Designing a minibinder for ribosomal protein uL29

The target was large ribosomal subunit protein uL29 from Candidatus Yanofskybacteria.

Target sequence: MKYTDIQDKEVSELQEMLKDARLKLGKLNFELKSKTLKNVSQVGATKRFIAQIMTALNVKSDQPPTVK

Starting binder sequence: MSKEEQKLVIKLIFKEMRENNPQFNDYKDERDKLIEELEEEGISEEEKNEKVNEFTVKFFERLSDEEFEEFLKSLDKAIESALKKIKEAQQ

In silico complex, binder last:
Amino acid sequence: MKYTDIQDKEVSELQEMLKDARLKLGKLNFELKSKTLKNVSQVGATKRFIAQIMTALNVKSDQPPTVK
Amino acid sequence: MSKEEQKLVIKLIFKEMRENNPQFNDYKDERDKLIEELEEEGISEEEKNEKVNEFTVKFFERLSDEEFEEFLKSLDKAIESALKKIKEAQQ
Repeated sequence: MKYTDIQDKEVSELQEMLKDARLKLGKLNFELKSKTLKNVSQVGATKRFIAQIMTALNVKSDQPPTVK
Repeated sequence: MSKEEQKLVIKLIFKEMRENNPQFNDYKDERDKLIEELEEEGISEEEKNEKVNEFTVKFFERLSDEEFEEFLKSLDKAIESALKKIKEAQQ
């Protein structure tokens, strides 16, 4: 999923995505510690996805008035 | 929800995060400094957002697993509280 797809989502949608990503990360971390995880790169990918959600929230808050 | 209401929700979220999560304070201070430097360079908004996102990823990777979980837990609670406050204010 591209960041531009995340940027346009509403805060409530971003919250649901964040909750899902938290649950996924918890499952991935459990599988990693128990050595059952097949695709280890999913941990980093999930963290990157969460960072994209955080960036989208920041952009929504950081839009200053368009001063010209 | 309107864009104006979303801005208010996010401001409430960040206020609560600053009060309750010391890692968020570090994140916000560092991010704000980076944005100021990037805006002085006159780069495009798209490039600025890409650099801020890369900064955010590195910041999260600096956190211990416990600190990161606490950050996300605090964020989820802050979002829920802010959305509830805005919804109540609309009544």

Every structure and binding outcome here was computed, and nothing was measured.

1. F24I+T56D made predicted binding weaker than in the starting design, the first lead. Binder Phe24 had rested against target Met54, and Thr56 against target Ala51 and Met54. Isoleucine made no lasting contact, while aspartate hydrogen-bonded to target Thr55 instead. Uncovering a nonpolar patch and placing a charge beside it may have been costly, though neither swap was tested alone.

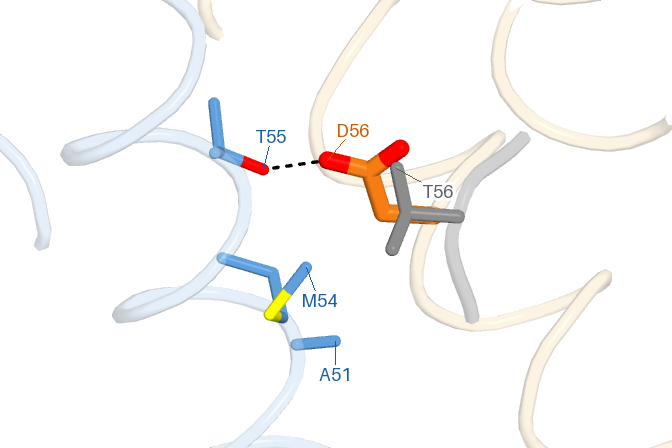
T56D near target Ala51, Met54 and Thr55, with the old side chain gray, the new one orange and target residues blue. Here and below, any dashes link polar atoms that lie close in one sampled model; some don't hold up in repeat predictions, and the text doesn't count them.

2. E46A left computed binding essentially unchanged. Neither glutamate nor alanine at this position in the binder's third helix held a contact with the target, so there was probably little to gain or lose. The current lead stayed.

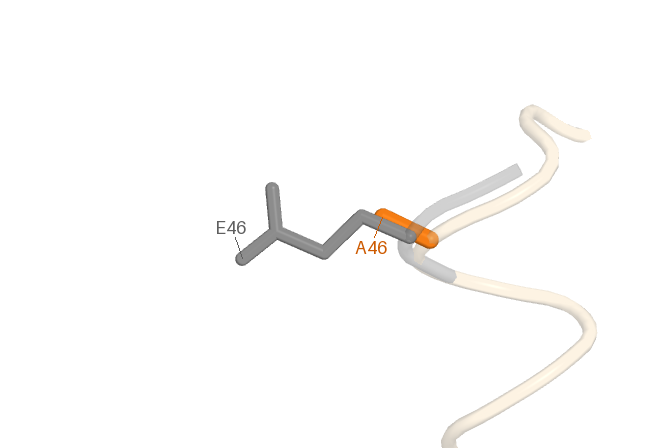
E46A, with no target residue near enough to draw.

3. M1E gave a poorer predicted binder. Met1, at the binder's tip, had only grazed target Glu10, and glutamate made no stable contact. The binder shifted, and its Gln6 lost hold of target Glu10 and Val11. Repulsion between the glutamates is conceivable, but so marginal a contact does not clearly explain the loss.

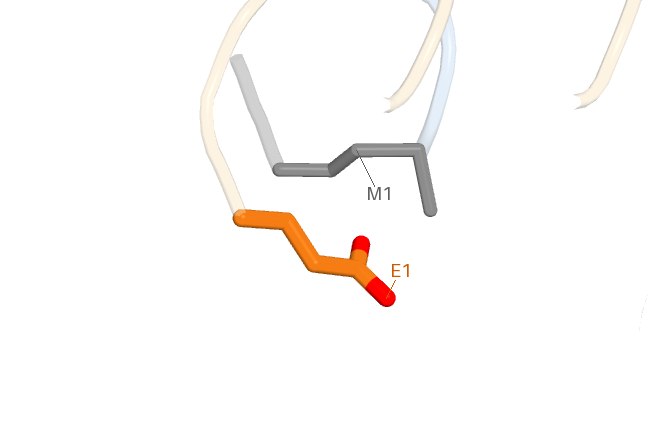
M1E, with the old binder overlaid on the new pose and no target residue close enough to show.

4. With L72M+D76G, predicted binding held level and the current lead remained. In the binder's fourth helix, methionine met target Arg22 and Ile50 just as leucine had. Glycine gave up Asp76's contact with target Lys19 and its salt bridge to Arg22. That salt bridge therefore seemed dispensable, although new contacts with target Val11 may have compensated.

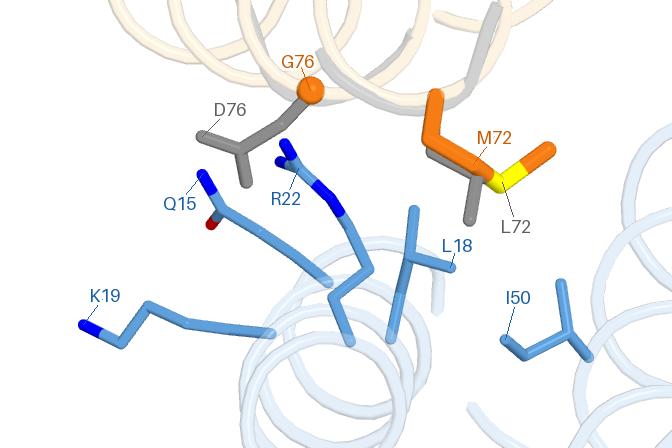
L72M+D76G among target Gln15, Leu18, Lys19, Arg22 and Ile50.

5. I10F+F71L was disfavored by the calculation. Phenylalanine at position 10, in the binder's first helix, touched the same target residues as isoleucine: Val11, Leu57, Lys60 and Ser61. Position 71 skimmed target Met54 before and after. Binder Gln6 lost its hydrogen bond to the backbone of target Val11, perhaps displaced by the larger ring, but the cause remained uncertain.

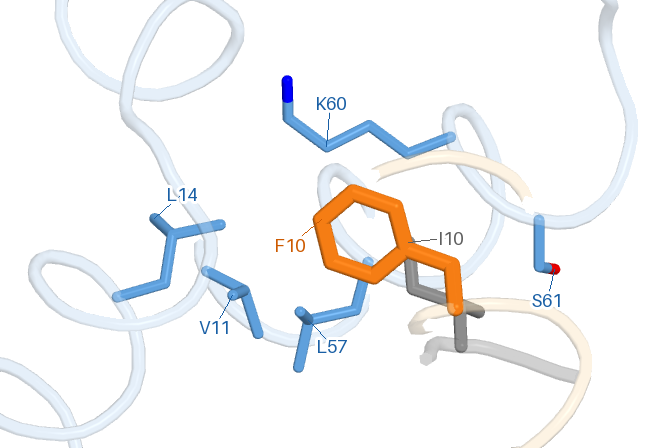
I10F beside target Val11, Leu14, Leu57, Lys60 and Ser61.

6. L83F made no real difference to predicted binding and was not kept. Near the end of the binder's fourth helix, the side chain traded target Ser12 for Val11 and Gln15. Elsewhere, binder Tyr27 and Thr56 slipped off target Met54, so any benefit from the ring may have been offset.

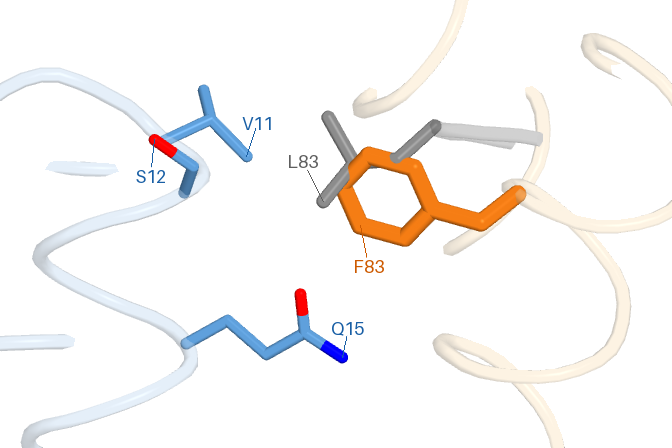
L83F with target Val11, Ser12 and Gln15.

7. Y27K+V57A+L75I+I79Q brought a large predicted loss. Binder Tyr27 had covered target Met54 and hydrogen-bonded to Asn58, and lysine did neither. Binder Ala57 scarcely reached target Arg48 and Ala51, Ile75 met target Met54 in place of Leu18, and Gln79 loosened the contact with target Gln15. The binder also shifted. Thinning the packing on several helices at once was the likely cause.

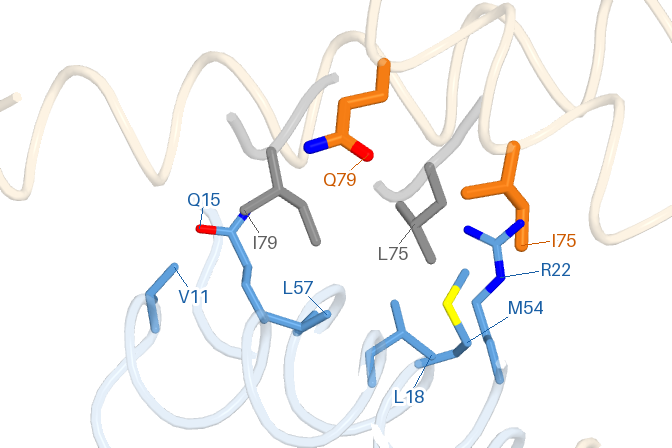
L75I+I79Q near target Val11, Gln15, Leu18, Arg22, Met54 and Leu57.

8. V57L+F60Q+F68Y+L83I was neither a better nor a poorer predicted binder, and the current lead stood. Binder Gln60 gave up phenylalanine's contacts with target Ile50 and Met54 but hydrogen-bonded to the backbone of Lys47 and Ala51. Binder Tyr68 also left target Ile50, while Leu57 moved from target Arg48 to Lys47 and Ile83 added target Val11. The new interactions may have balanced the lost nonpolar ones.

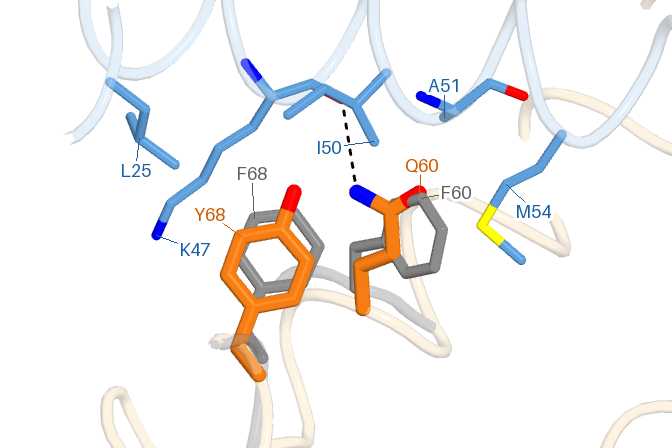
F60Q+F68Y facing target Leu25, Lys47, Ile50, Ala51 and Met54.

9. Computed binding went down with I10V+I79P. The shorter valine kept target Leu57 and Ser61 but no longer reached Val11 or Lys60. Proline lost the contact that binder Ile79 had made with target Gln15. Because proline lacks a backbone NH, it may also have strained the fourth helix. Either swap could have been responsible.

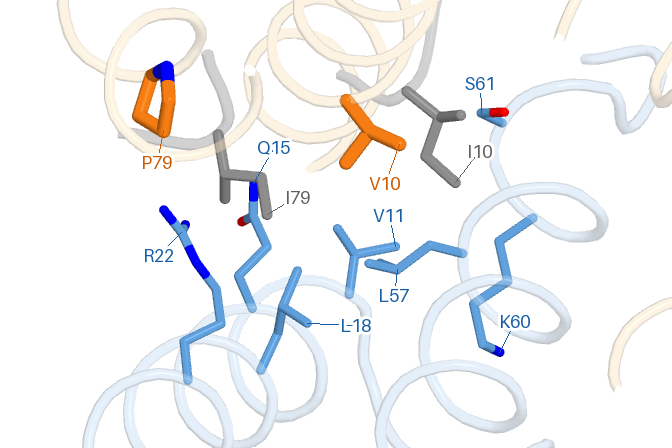
I10V+I79P with target Val11, Gln15, Leu18, Arg22, Leu57, Lys60 and Ser61.

10. L72I+D76I produced a predicted gain and became the current lead. Binder Ile72 retained target Arg22 and Ile50 and added Leu18. Ile76 lay against target Leu18, Lys19 and Arg22, while binder Glu69 took over the salt bridge to Arg22. Lysine and arginine have long nonpolar stems, so together with Leu18 they plausibly offered a surface suited to isoleucine. The credit belonged to the pair.

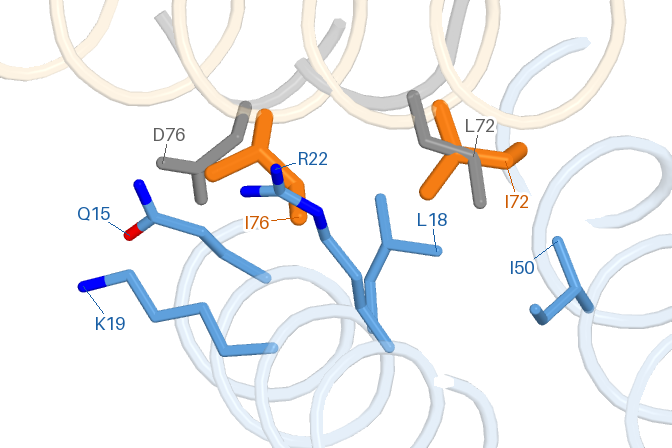
L72I+D76I against target Gln15, Leu18, Lys19, Arg22 and Ile50.

11. Predicted binding was stronger again with F68L, which was carried forward. In the current lead, Phe68 had touched target Leu25 and Ile50, whereas leucine touched Leu25 and Lys47. Binder Glu69 also settled against target Arg22, and Gln6 and Lys7 against target Lys60 and Gln63, respectively. The smaller side chain may have let the binder seat better, and this time a single swap accounted for the gain.

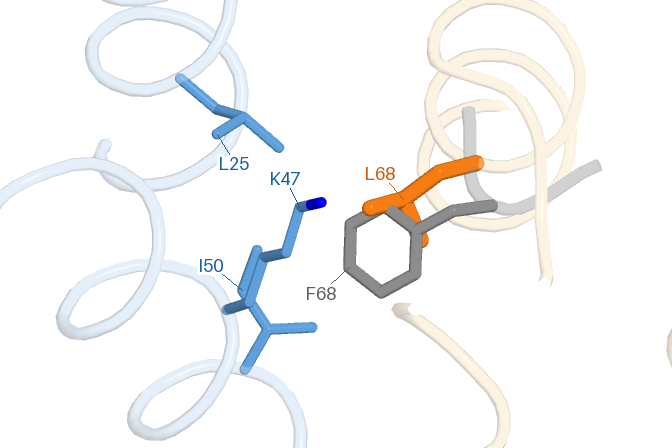
F68L next to target Leu25, Lys47 and Ile50.

12. Q6K+F24I+F60Y+L68M was strongly disfavored by the calculation. Binder Gln6 had hydrogen-bonded to target Lys60. Its replacement formed a salt bridge with target Glu10 but brought a positive charge close to Lys60. Binder Ile24 lost a faint contact with target Met54, Tyr60 left target Ile50 and Ala51 for Met54, and Met68 left target Leu25 and Lys47 for Ile50. Repulsion and rearranged packing may both have contributed.

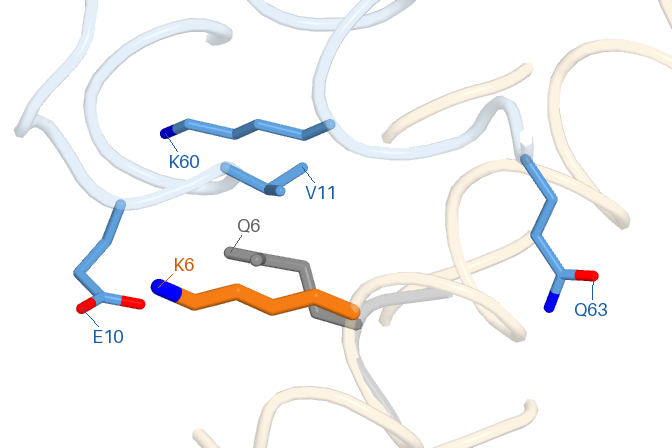
Q6K near target Glu10, Val11, Lys60 and Gln63.

13. N53Y+E80A yielded neither a predicted gain nor a loss, and was set aside. In the binder's third helix, Asn53 had hydrogen-bonded to target Thr55 and the backbone of Gln52. Tyrosine instead lay across target Ala51, Gln52 and Thr55, apparently a fair exchange of hydrogen bonds for surface contact. Binder position 80 only brushed target Gln15 in either form.

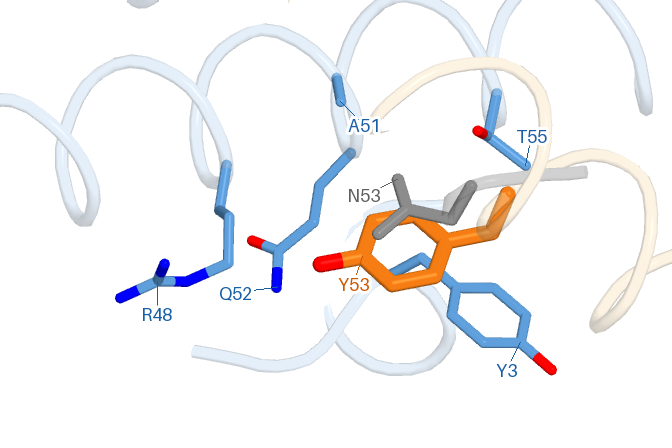
N53Y with target Tyr3, Arg48, Ala51, Gln52 and Thr55.

14. Computed binding stayed about the same with K73S, so the current lead kept its lysine. That residue had leaned on target Arg22 despite their like charges, and serine hardly reached it. Relief from repulsion and loss of contact may have cancelled out.

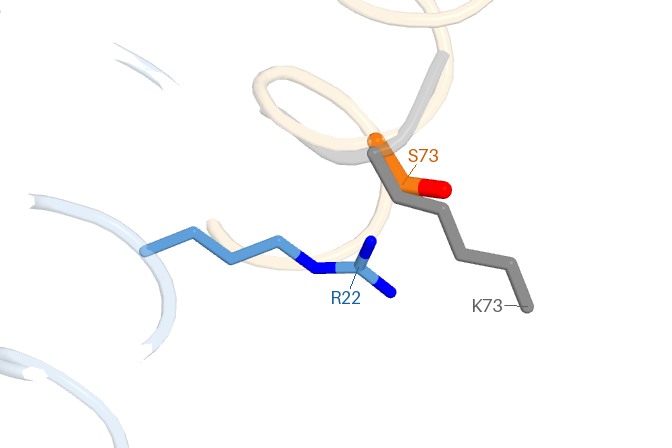
K73S beside target Arg22.

15. R31L+I35M+N49A+N53Y was a better predicted binder and became the current lead. Binder Tyr53 spread over target Arg48, Ala51, Gln52 and Thr55. Leu31 lost arginine's hydrogen bond to target Asn58, but binder Lys28 supplied another. Binder Met35 just reached target Asp62, and position 49 remained in light contact with target Tyr3, Thr55 and Val59. Since N53Y had brought no gain in variant 13, the accompanying swaps probably mattered, though the contacts did not show how.

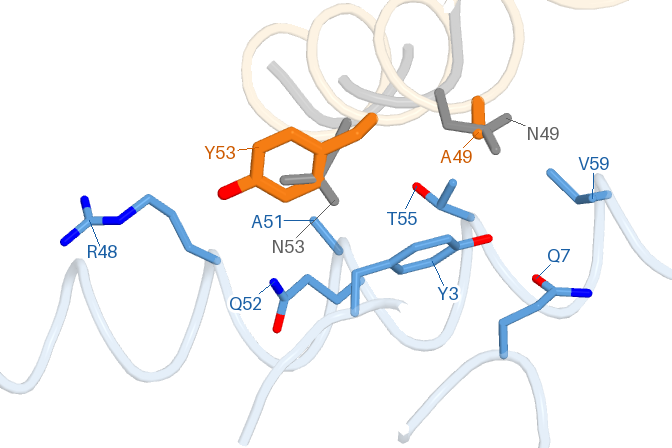
N49A+N53Y near target Tyr3, Gln7, Arg48, Ala51, Gln52, Thr55 and Val59.

16. F14M+D65Y+I72L+I76Q led to weaker predicted binding and was dropped. Binder Gln76 hydrogen-bonded to target Arg22 and still touched Lys19, but lost isoleucine's contact with Leu18. Binder Met14 and Leu72 kept their predecessors' partners, and Tyr65 settled against target Leu25, Gly26 and Asn29. A loss of nonpolar contact at position 76 would agree with variant 10, though the four swaps could not be separated.

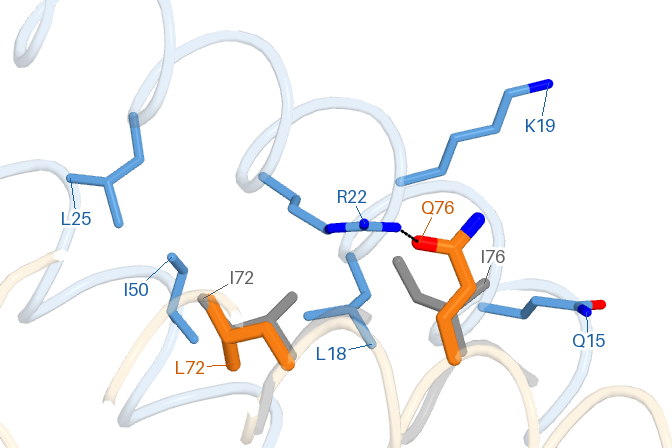
I72L+I76Q among target Gln15, Leu18, Lys19, Arg22, Leu25 and Ile50.

The best design was variant 15, which carried R31L+I35M+N49A+N53Y+F68L+L72I+D76I. Its predicted binding was far stronger than that of the starting design, and its interface was modelled with confidence.

Final binder sequence: MSKEEQKLVIKLIFKEMRENNPQFNDYKDELDKLMEELEEEGISEEEKAEKVYEFTVKFFERLSDEELEEFIKSLIKAIESALKKIKEAQQ

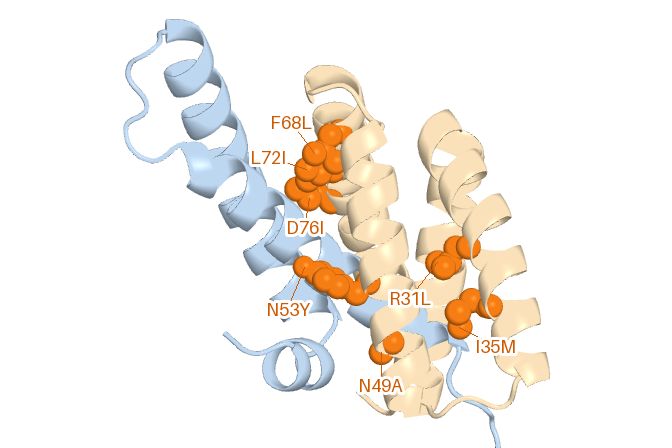
The whole final complex, with the target pale blue, the binder pale orange and the side chains changed from the start as orange spheres.

The predictions favored aliphatic side chains along the binder's fourth helix: leucine at 68 against target Leu25 and Lys47, and isoleucines at 72 and 76 over target Leu18, Arg22 and Ile50, with binder Glu69 pairing with Arg22. Binder Leu75 and Ile79 extended this strip to target Leu57 and Gln15. The favored designs also kept binder Ile10 against target Val11 and Leu57, and Phe14, Tyr27 and Thr56 around target Met54. Polar binder groups served target Asn58 and Lys60, while tyrosine at 53 suited the surface around target Ala51 and Gln52, at least alongside other swaps.

The calculation was largely indifferent to the swaps tried at binder positions 46, 73 and 83. It disfavored glutamate at 1, and variants that resized Ile10, put a charge at 6, 27 or 56, or placed proline or glutamine at 79. Apart from M1E, those warnings came from combined swaps and apply less certainly to any one position.